A helical minibinder against a Flavobacterium DUF4168 protein

The starting design is an 89-residue minibinder of four helices, which rests mainly through helices 1 and 3 on its target, a DUF4168 domain-containing protein from Flavobacterium. All structures here are modelled, and every binding outcome is predicted from them, not measured.

Target: MKNFLVVGILFFSLVSFAQKTTQATLTSPQTTKSAGIDVKKVESNLEELSTVLTLTEQQRESFKELFTTKYRLLNEATGGSEERKEIIYQTIARKIEASIPADQFEKLKANKEVFHNITH

Starting binder: SDVERFLRIMFRIYDVLQRINRAGSKEEELRYAREALELYKEVKPLARGNAEARELFDLAVIAILESLEKEPEFREILREMYRLSKELN

Backbone model:
């Protein structure tokens, strides 16, 4: 059963990317609030991010979803390889990079402690 | 276009991942894993230069690791998958 979680996320993400790239009018929905995710950890990530960047309400909701996905992936990786965890950290960093202007991303990366905490 | 080709190969990767998860024997599983590796190699350069495409590539690597990392027979294939993801940076 674990084998289907990340494959399912991949499929949904591919469909969303395909719609966006082909300029289809269907907006990718999203996200689901997953049972068993530690909401306090997600809120802590949002609070730390907010010390470095000023987020709109829309950005705040998007990052809430991103951090929820991060912890879902990390929870499924418990007991898994360090290589899988490293790729999770990398994909979260890339998603953050894609979500904000480059100057804001560089400002965020310069705060190494915050950047570490929100990608890990 | 490169975007269309990227998507076509990524959906083939998705299909092969489903076959890995449903394989009825270790021999089938290994055959599909090798097929997947070739598709990952083919799609990797198409992800370059697009942060969202690079993210999708990494998610596909996470998926095959999740499926196979507990099975020592796949250690070498998965090491190669990991290298592909790191090289894309």
């Amino acid at each position: 059963m674990k084998n289907f979680l990340v494959v399912g996320i991949l499929f949904f993400s591919l469909v969303s990317f395909a719609q966006k790239t082909t300029q289809a009018t269907l907006t990718s929905p999203q996200t689901t609030k997953s049972a068993g995710i530690d909401v306090k950890k997600v809120e802590s990530n949002l609070e730390e991010l907010s010390t470095v960047l000023t987020l709109t309400e829309q950005q705040r909701e998007s990052f809430k979803e991103l951090f929820t996905t991060k912890y879902r992936l990390l929870n499924e990786a418990t007991g898994g390889s360090e290589e899988r965890k490293e790729i999770i950290y990398q994909t979260i960093a890339r998603k953050i990079e894609a979500s904000i202007p480059a100057d804001q991303f560089e400002k965020l990366k310069a705060n190494k402690e915050v950047f570490h905490n929100i990608t890990h | 276009s490169d975007v269309e080709r990227f998507l076509r190969i990524m959906f083939r990767i998705y299909d092969v991942l489903q076959r890995i998860n449903r394989a009825g024997s270790k021999e089938e599983e290994l055959r599909y894993a090798r097929e997947a590796l070739e598709l990952y190699k083919e799609v990797k350069p198409l992800a370059r230069g697009n942060a969202e495409a690079r993210e999708l590539f990494d998610l596909a690597v996470i998926a095959i690791l999740e499926s196979l990392e507990k099975e020592p027979e796949f250690r070498e294939i998965l090491r190669e998958m990991y290298r592909l993801s790191k090289e894309l940076n």

Binder helix 1 lies along the target's hydrophobic N-terminal helix, from target Val7 to Thr21. Helix 3 sits between that helix and a later one, where target Ile87 and Ile88 are flanked by target Arg84 and Arg94. Helix 4 touches the edge of the site. Each mutant is compared with the template, the best design up to that point. Residues belong to the binder unless marked as the target's.

1. In the presence of Leu7→Trp + Ala63→Val + Tyr82→Arg, predicted binding appears greatly diminished. In the template, Leu7 lies against target Phe17 and Ala18, Ala63 against target Val6, and Tyr82 against target Glu83 and Ile87. The mutant cannot be placed reliably on the target. Crowding by the larger side chains at 7 and 63 is plausible, but no edit can be singled out.

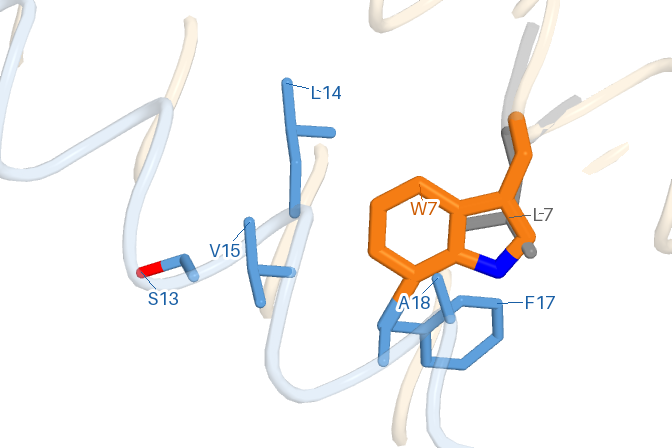
Leu7→Trp near target Leu14, Phe17 and Ala18, with the old side chain gray, the new one orange and target residues blue. Each close-up shows one of several predicted models, with close polar atoms joined by dashes; the description keeps to bonds found in a majority of the models.

2. Tyr14→Val + Leu68→Phe likely makes the binder tighter than the template, by prediction. In helix 1, Val14 trades the tyrosine's contacts with target Val7 and Phe11 for target Leu10. In helix 3, Phe68 reaches target Lys2, where leucine had no lasting partner. Leu17 and Asn21 also gain hydrogen bonds to the target's N-terminal loop, so a firmer hold on that loop may explain the result. Both edits are carried forward.

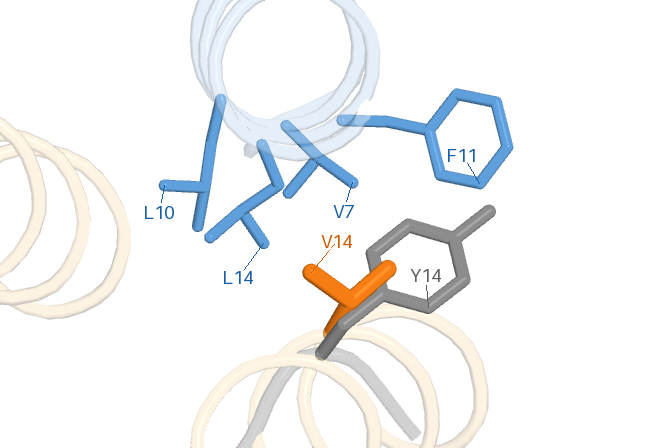
Tyr14→Val beside target Val7, Leu10 and Phe11.

3. For Glu66→Asp + Ser67→Ile, predicted binding is much lower. Asp66 preserves the salt bridge to target Arg84. Ile67 gives up serine's hydrogen bond to target Asn3 and packs against target Lys2, Phe4 and Val7, while Leu17 and Asn21 lose their hydrogen bonds to the loop. This exchange of polar for nonpolar contacts does not by itself account for so large a drop.

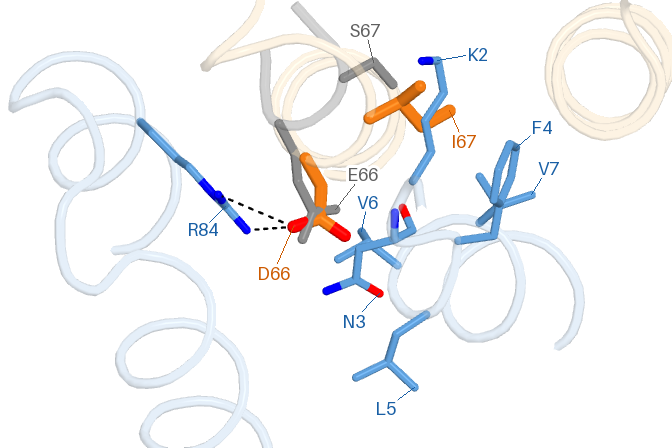
Glu66→Asp and Ser67→Ile with target Lys2, Asn3, Phe4, Val7 and Arg84.

4. For the Arg22→Glu + Glu55→Ala + Ser67→Ile mutant, the computed strength of binding grows. Position 22 has no steady partner before or after. Ala55 forfeits a salt bridge to target Lys95 but nestles against that residue and target Arg94. Ile67 again displaces the loop's hydrogen bonds and joins Ile20 against target Lys2 and Phe4, whose ring suits a hydrophobic neighbour. Since Ile67 also appears in mutant 3, the opposite outcomes must involve the accompanying edits. This mutant becomes the template.

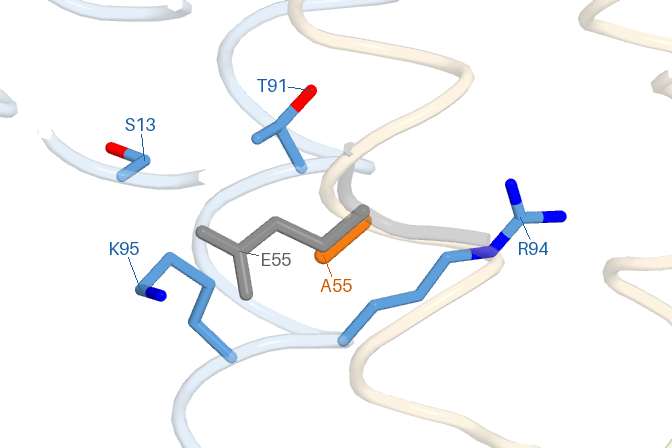
Glu55→Ala near target Thr91, Arg94 and Lys95.

5. Ile62→Thr + Glu66→Asn appears to impair binding in the model. The smaller, more polar Thr62 still touches target Val6 and Ile88 but lets go of target Arg84 and Ile87. Neutral Asn66 reduces the salt bridge with target Arg84 to a hydrogen bond. Lost hydrophobic packing and lost charge pairing could each contribute.

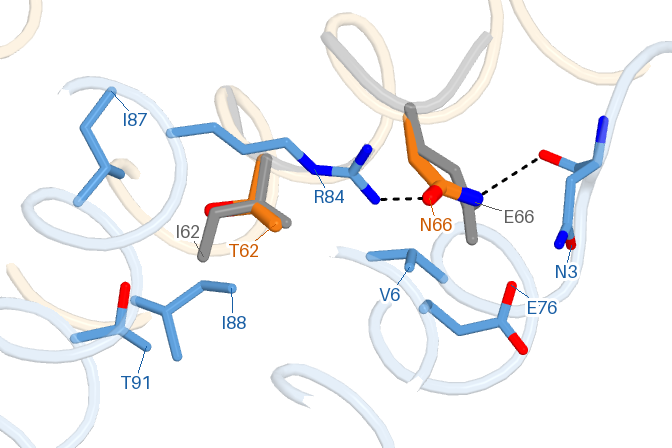
Ile62→Thr and Glu66→Asn among target Val6, Arg84, Ile87 and Ile88.

6. In the presence of Val3→Gln + Ala51→Gln + Asp58→Trp, modelled binding appears sharply diminished. Gln3 shifts from target Thr21 to target Phe17, and Gln51 keeps alanine's contacts with target Glu97 and Ala98. Trp58 still covers target Ile87, Gln90 and Thr91, but loses aspartate's hydrogen bond to target Gln90 and salt bridge to target Arg94. A bulky ring may fit this partly polar patch poorly.

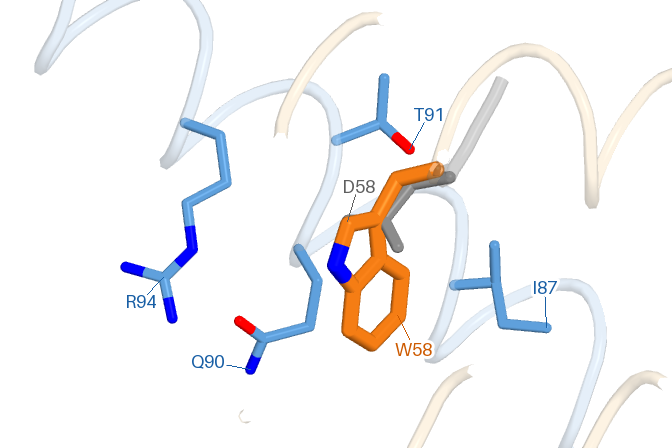
Asp58→Trp facing target Ile87, Gln90, Thr91 and Arg94.

7. Glu29→Ala + Glu66→Asp likely gives a looser binder than the template, according to the prediction. Ala29, in helix 2, cannot sustain the salt bridge to target Lys2. Asp66 still pairs with target Arg84 but drops the hydrogen bonds to target Asn3 and the backbone of target Leu5 and Val6. Ile20 also leaves target Lys2 and Phe4, suggesting a general slackening around the target's N-terminus.

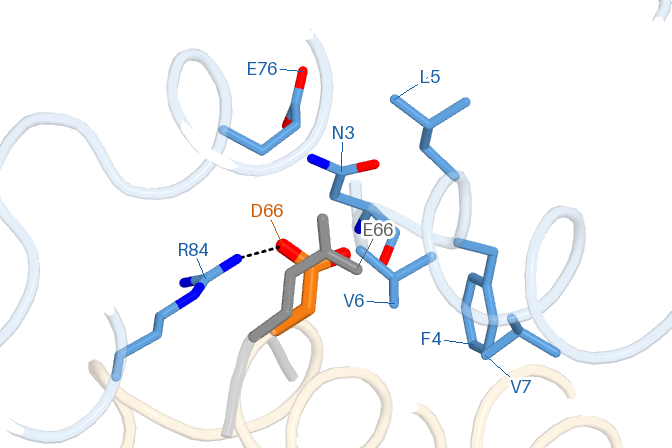
Glu66→Asp with target Asn3, Leu5, Val6 and Arg84.

8. For Ile20→Asn + Ile67→Val + Leu88→Ile, expected binding is far lower. Both isoleucines had packed against target Lys2 and Phe4. Polar Asn20 disengages, the shorter Val67 retains only target Phe4, and Glu29 loses its salt bridge to target Lys2. In helix 4, Ile88 merely grazes target Arg94, to which Leu88 made a backbone hydrogen bond. The weakened hydrophobic cradle around the loop is a probable contributor.

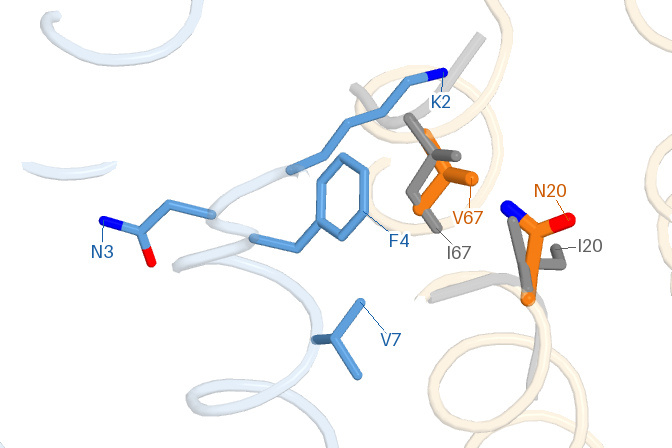
Ile20→Asn and Ile67→Val around target Lys2 and Phe4.

9. For the Leu7→Ala + Lys86→Phe mutant, the predicted strength of binding shrinks markedly. Ala7 keeps target Phe17 but no longer reaches target Ala18. In helix 4, Phe86 settles on target Glu86 and Ile87, where lysine only brushed the surface. Thinner packing at 7, or a nonpolar ring beside a carboxylate, may be costly, though the contacts change little for such a loss.

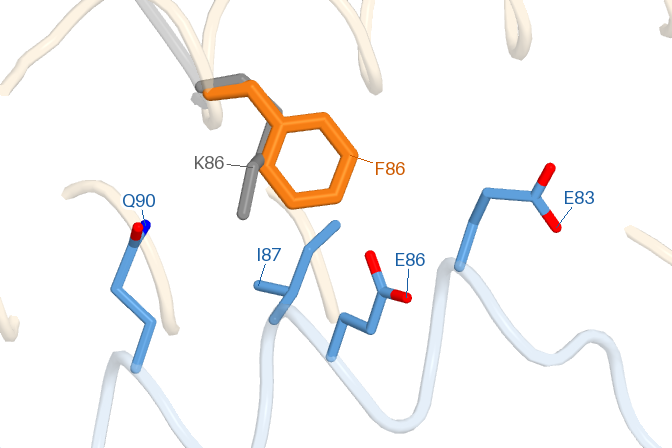
Lys86→Phe near target Glu86, Ile87 and Gln90.

10. Val3→Thr + Met10→Ile + Ser85→Leu appears to impair modelled binding severely. Thr3 moves from target Thr21 to target Phe17, and Ile10 keeps methionine's contact with target Leu14. Leu85 stays on target Ile87 but loses serine's hydrogen bonding to target Gln90. Phe6 also parts from target Phe17, and Arg54 from its salt bridge with target Glu97, so the disturbance seems to spread beyond the edited sites.

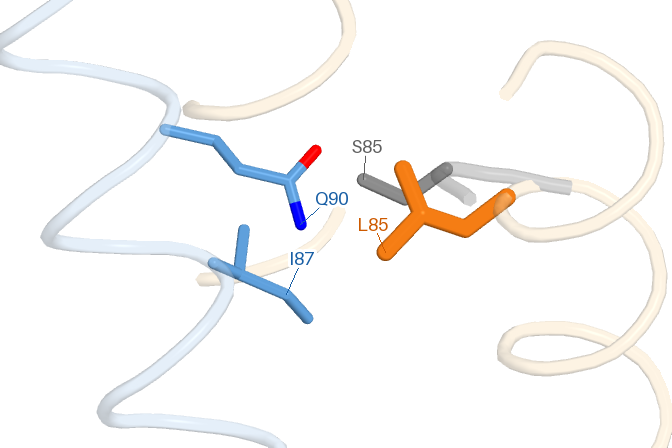
Ser85→Leu beside target Ile87 and Gln90.

11. In the presence of Glu52→Ser + Glu66→Met, computed binding appears diminished. Ser52 remains against target Phe17 but gives up a salt bridge to target Lys20. Met66 packs among target Val6, Glu76 and Arg84 without glutamate's salt bridge or hydrogen bonds. Both this mutant and mutant 5 remove the charge at 66, which suggests that pairing with the arginine outweighs repulsion from the nearby target Glu76.

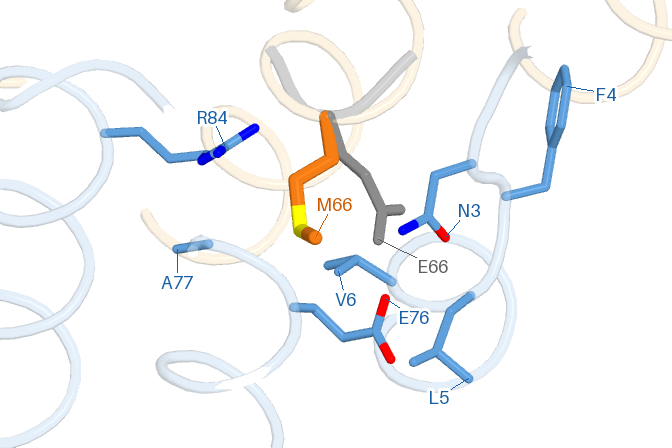
Glu66→Met among target Val6, Glu76 and Arg84.

12. Glu69→Arg + Tyr82→Phe is predicted to make the binder much looser than the template. Glu69, in the loop after helix 3, had a hydrogen bond to target Ser81 and a salt bridge to target Arg84. Arg69 instead bonds to the backbone of target Glu76. Phe82 retains the tyrosine's packing but not its hydrogen bond to target Glu86. Reversing a charge near target Arg84 is a plausible cause, although the missing hydroxyl may also matter.

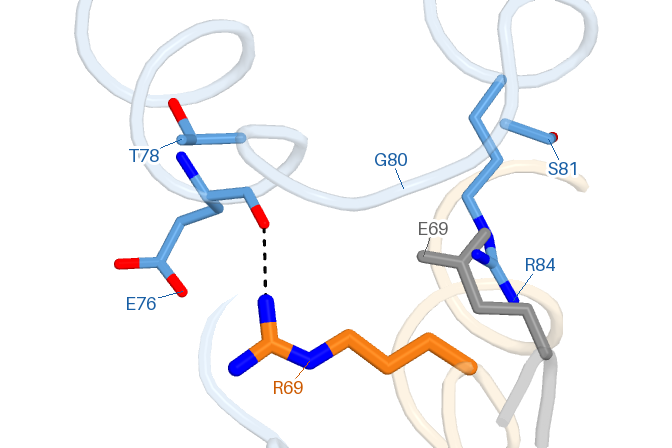
Glu69→Arg near target Glu76, Ser81 and Arg84.

13. For Ile20→Phe + Asp58→Trp, modelled binding is substantially lower. Phe20 holds target Lys2, adding a backbone hydrogen bond, but loses target Phe4. Trp58 packs broadly from target Ile87 to Arg94 and makes a backbone hydrogen bond to target Thr91, yet lacks aspartate's polar links to target Gln90 and Arg94. The echo of mutant 6 casts suspicion on tryptophan here, though it is never tested alone.

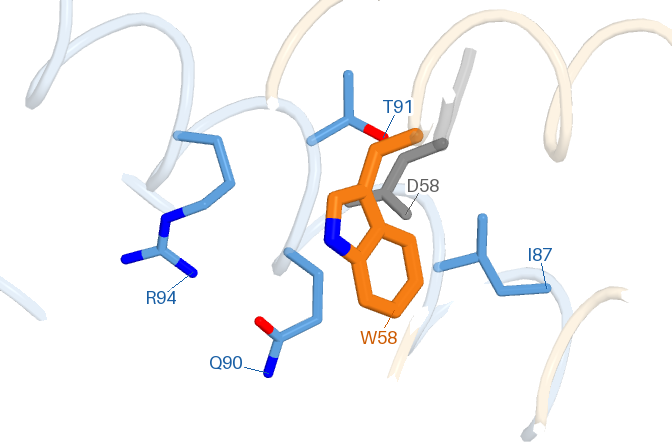
Asp58→Trp against target Ile87, Gln90, Thr91 and Arg94.

14. For the Val14→Tyr + Asn50→Ser + Glu66→Asp mutant, the expected strength of binding grows. The restored Tyr14 spans target Val7 and Phe11, and Ser50, in a loop, gives up only a glancing contact with target Phe17. Unlike in mutant 7, Asp66 keeps a backbone hydrogen bond to target Val6, along with the salt bridge to target Arg84. Ile67 gains target Val7, while Asp58 loses much of its packing. Aspartate at 66 thus seems to depend on its surroundings. All three edits enter the template.

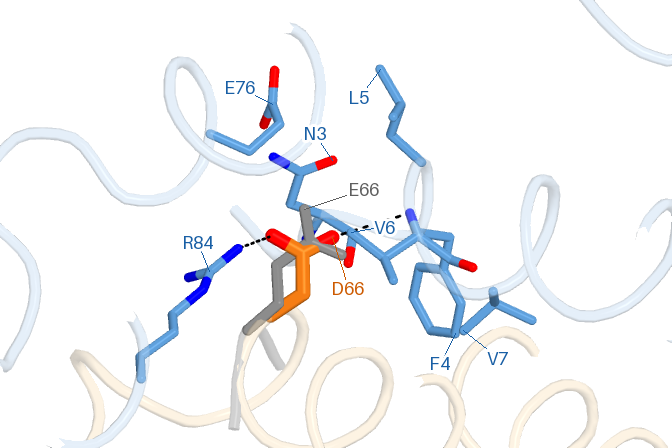
Glu66→Asp between target Asn3, Val6 and Arg84.

15. Gly49→Ala + Ile64→Met appears to improve predicted binding. Neither position, in helices 2 and 3 respectively, has a steady target contact before or after. Elsewhere Ala51 gains target Arg94, while Gln18 and Ser85 lose some packing. The contacts do not explain the gain, though alanine and methionine generally favor helices more than glycine and isoleucine do, and may steady the fold. Both edits are kept.

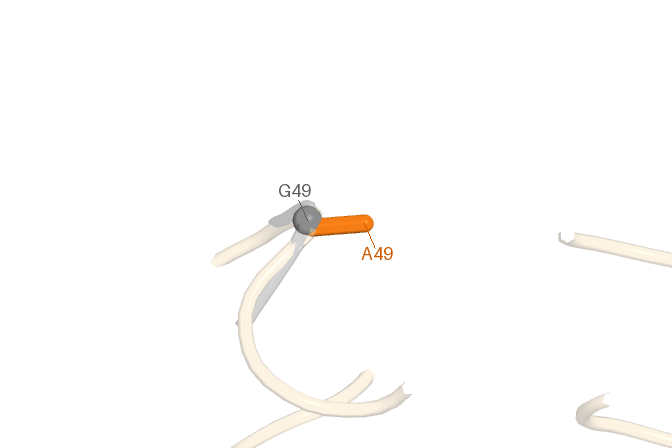
Gly49→Ala, with no target residue near enough to be drawn.

16. In the presence of Ala51→Leu + Leu65→Glu + Glu71→Ile, computed binding appears strongly diminished. In the template, Ala51 fits against target Arg94, Glu97 and Ala98, Leu65 rests on target Arg84, and the loop residue Glu71 pairs with target Lys2. The mutant has no dependable bound arrangement, so crowding at 51, lost nonpolar packing at 65 and the missing charge at 71 all remain possible causes.

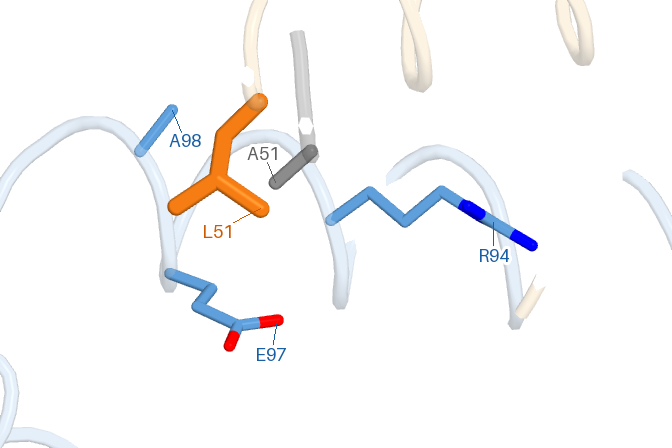
Ala51→Leu near target Arg94, Glu97 and Ala98.

17. Leu17→Phe + Ala51→Gly + Arg54→Ala likely loosens the modelled binding relative to the template. Phe17 extends leucine's contact with target Val7 to target Phe4 and Leu10, but Ile20 loses target Phe4. Gly51 hardly reaches target Arg94 and Ala98. Ala54 removes a positive charge beside target Arg94, which regains its salt bridge with Asp58. These gains may be outweighed by lost packing and by a flexible glycine in helix 3.

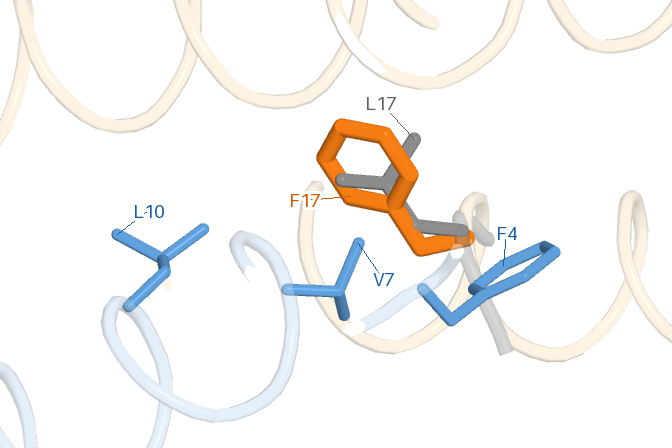
Leu17→Phe among target Phe4, Val7 and Leu10.

18. For Tyr14→Phe + Ala60→Val, predicted binding is lower. Phe14 keeps the contacts with target Val7 and Phe11, and Val60 stays on target Leu10. Elsewhere Ala51 loses its packing against target Arg94, and Asp66 against target Arg84. The unchanged local contacts leave the cause unclear, though the branched valine may nudge helix 3 out of position.

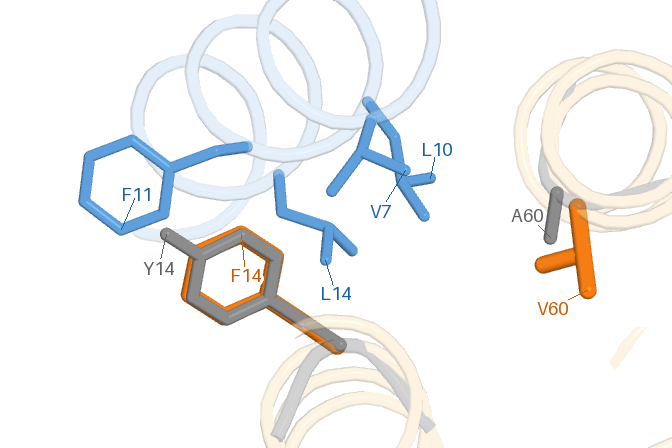
Tyr14→Phe and Ala60→Val beside target Val7, Leu10 and Phe11.

The best design overall is mutant 15, with a confidently modelled interface and far better predicted binding than the start. It carries Arg22→Glu + Gly49→Ala + Asn50→Ser + Glu55→Ala + Ile64→Met + Glu66→Asp + Ser67→Ile + Leu68→Phe, with position 14 back at its original tyrosine.

Final binder: SDVERFLRIMFRIYDVLQRINEAGSKEEELRYAREALELYKEVKPLARASAEARALFDLAVIAMLDIFEKEPEFREILREMYRLSKELN

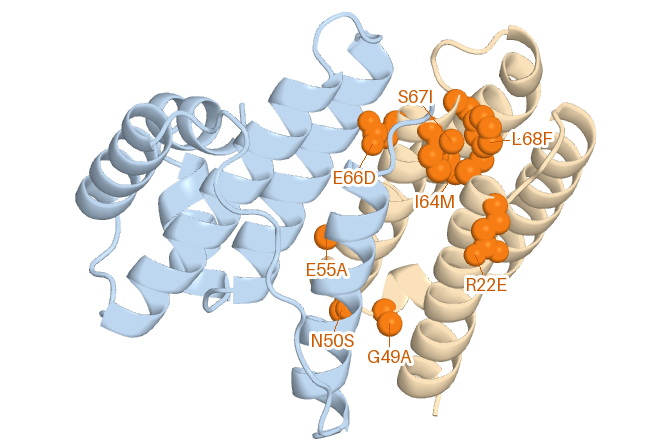
The whole final complex, with the target pale blue, the binder pale orange and side chains that differ from the start as orange spheres.

Because the edits come in groups, the preferences of single positions remain inferences. The predictions favor a broad hydrophobic face along the target's N-terminal helix, supplied by Phe6, Leu7, Met10, Phe11, Tyr14, Leu17, Leu56 and Leu59, with Ile62 bridging to target Ile87 and Ile88. They favor alanine at the close approaches of 51, 55, 60 and 63, and helix-forming residues at 49 and 64, away from the interface. At the target's N-terminal loop, they favor Ile20 and Ile67 against target Phe4, with Phe68 and the acidic Glu29 and Glu71 around target Lys2. Target Arg84 is best met by acidic side chains at 66 and 69, and the edge near target Glu86 and Gln90 by the hydroxyl-bearing Tyr82 and Ser85.

The changes to avoid, by prediction, are removing or reversing those acidic charges, putting tryptophan at 58, replacing the isoleucines at 20 and 62 with smaller polar residues, and greatly changing the size of the side chains at 7 and 51.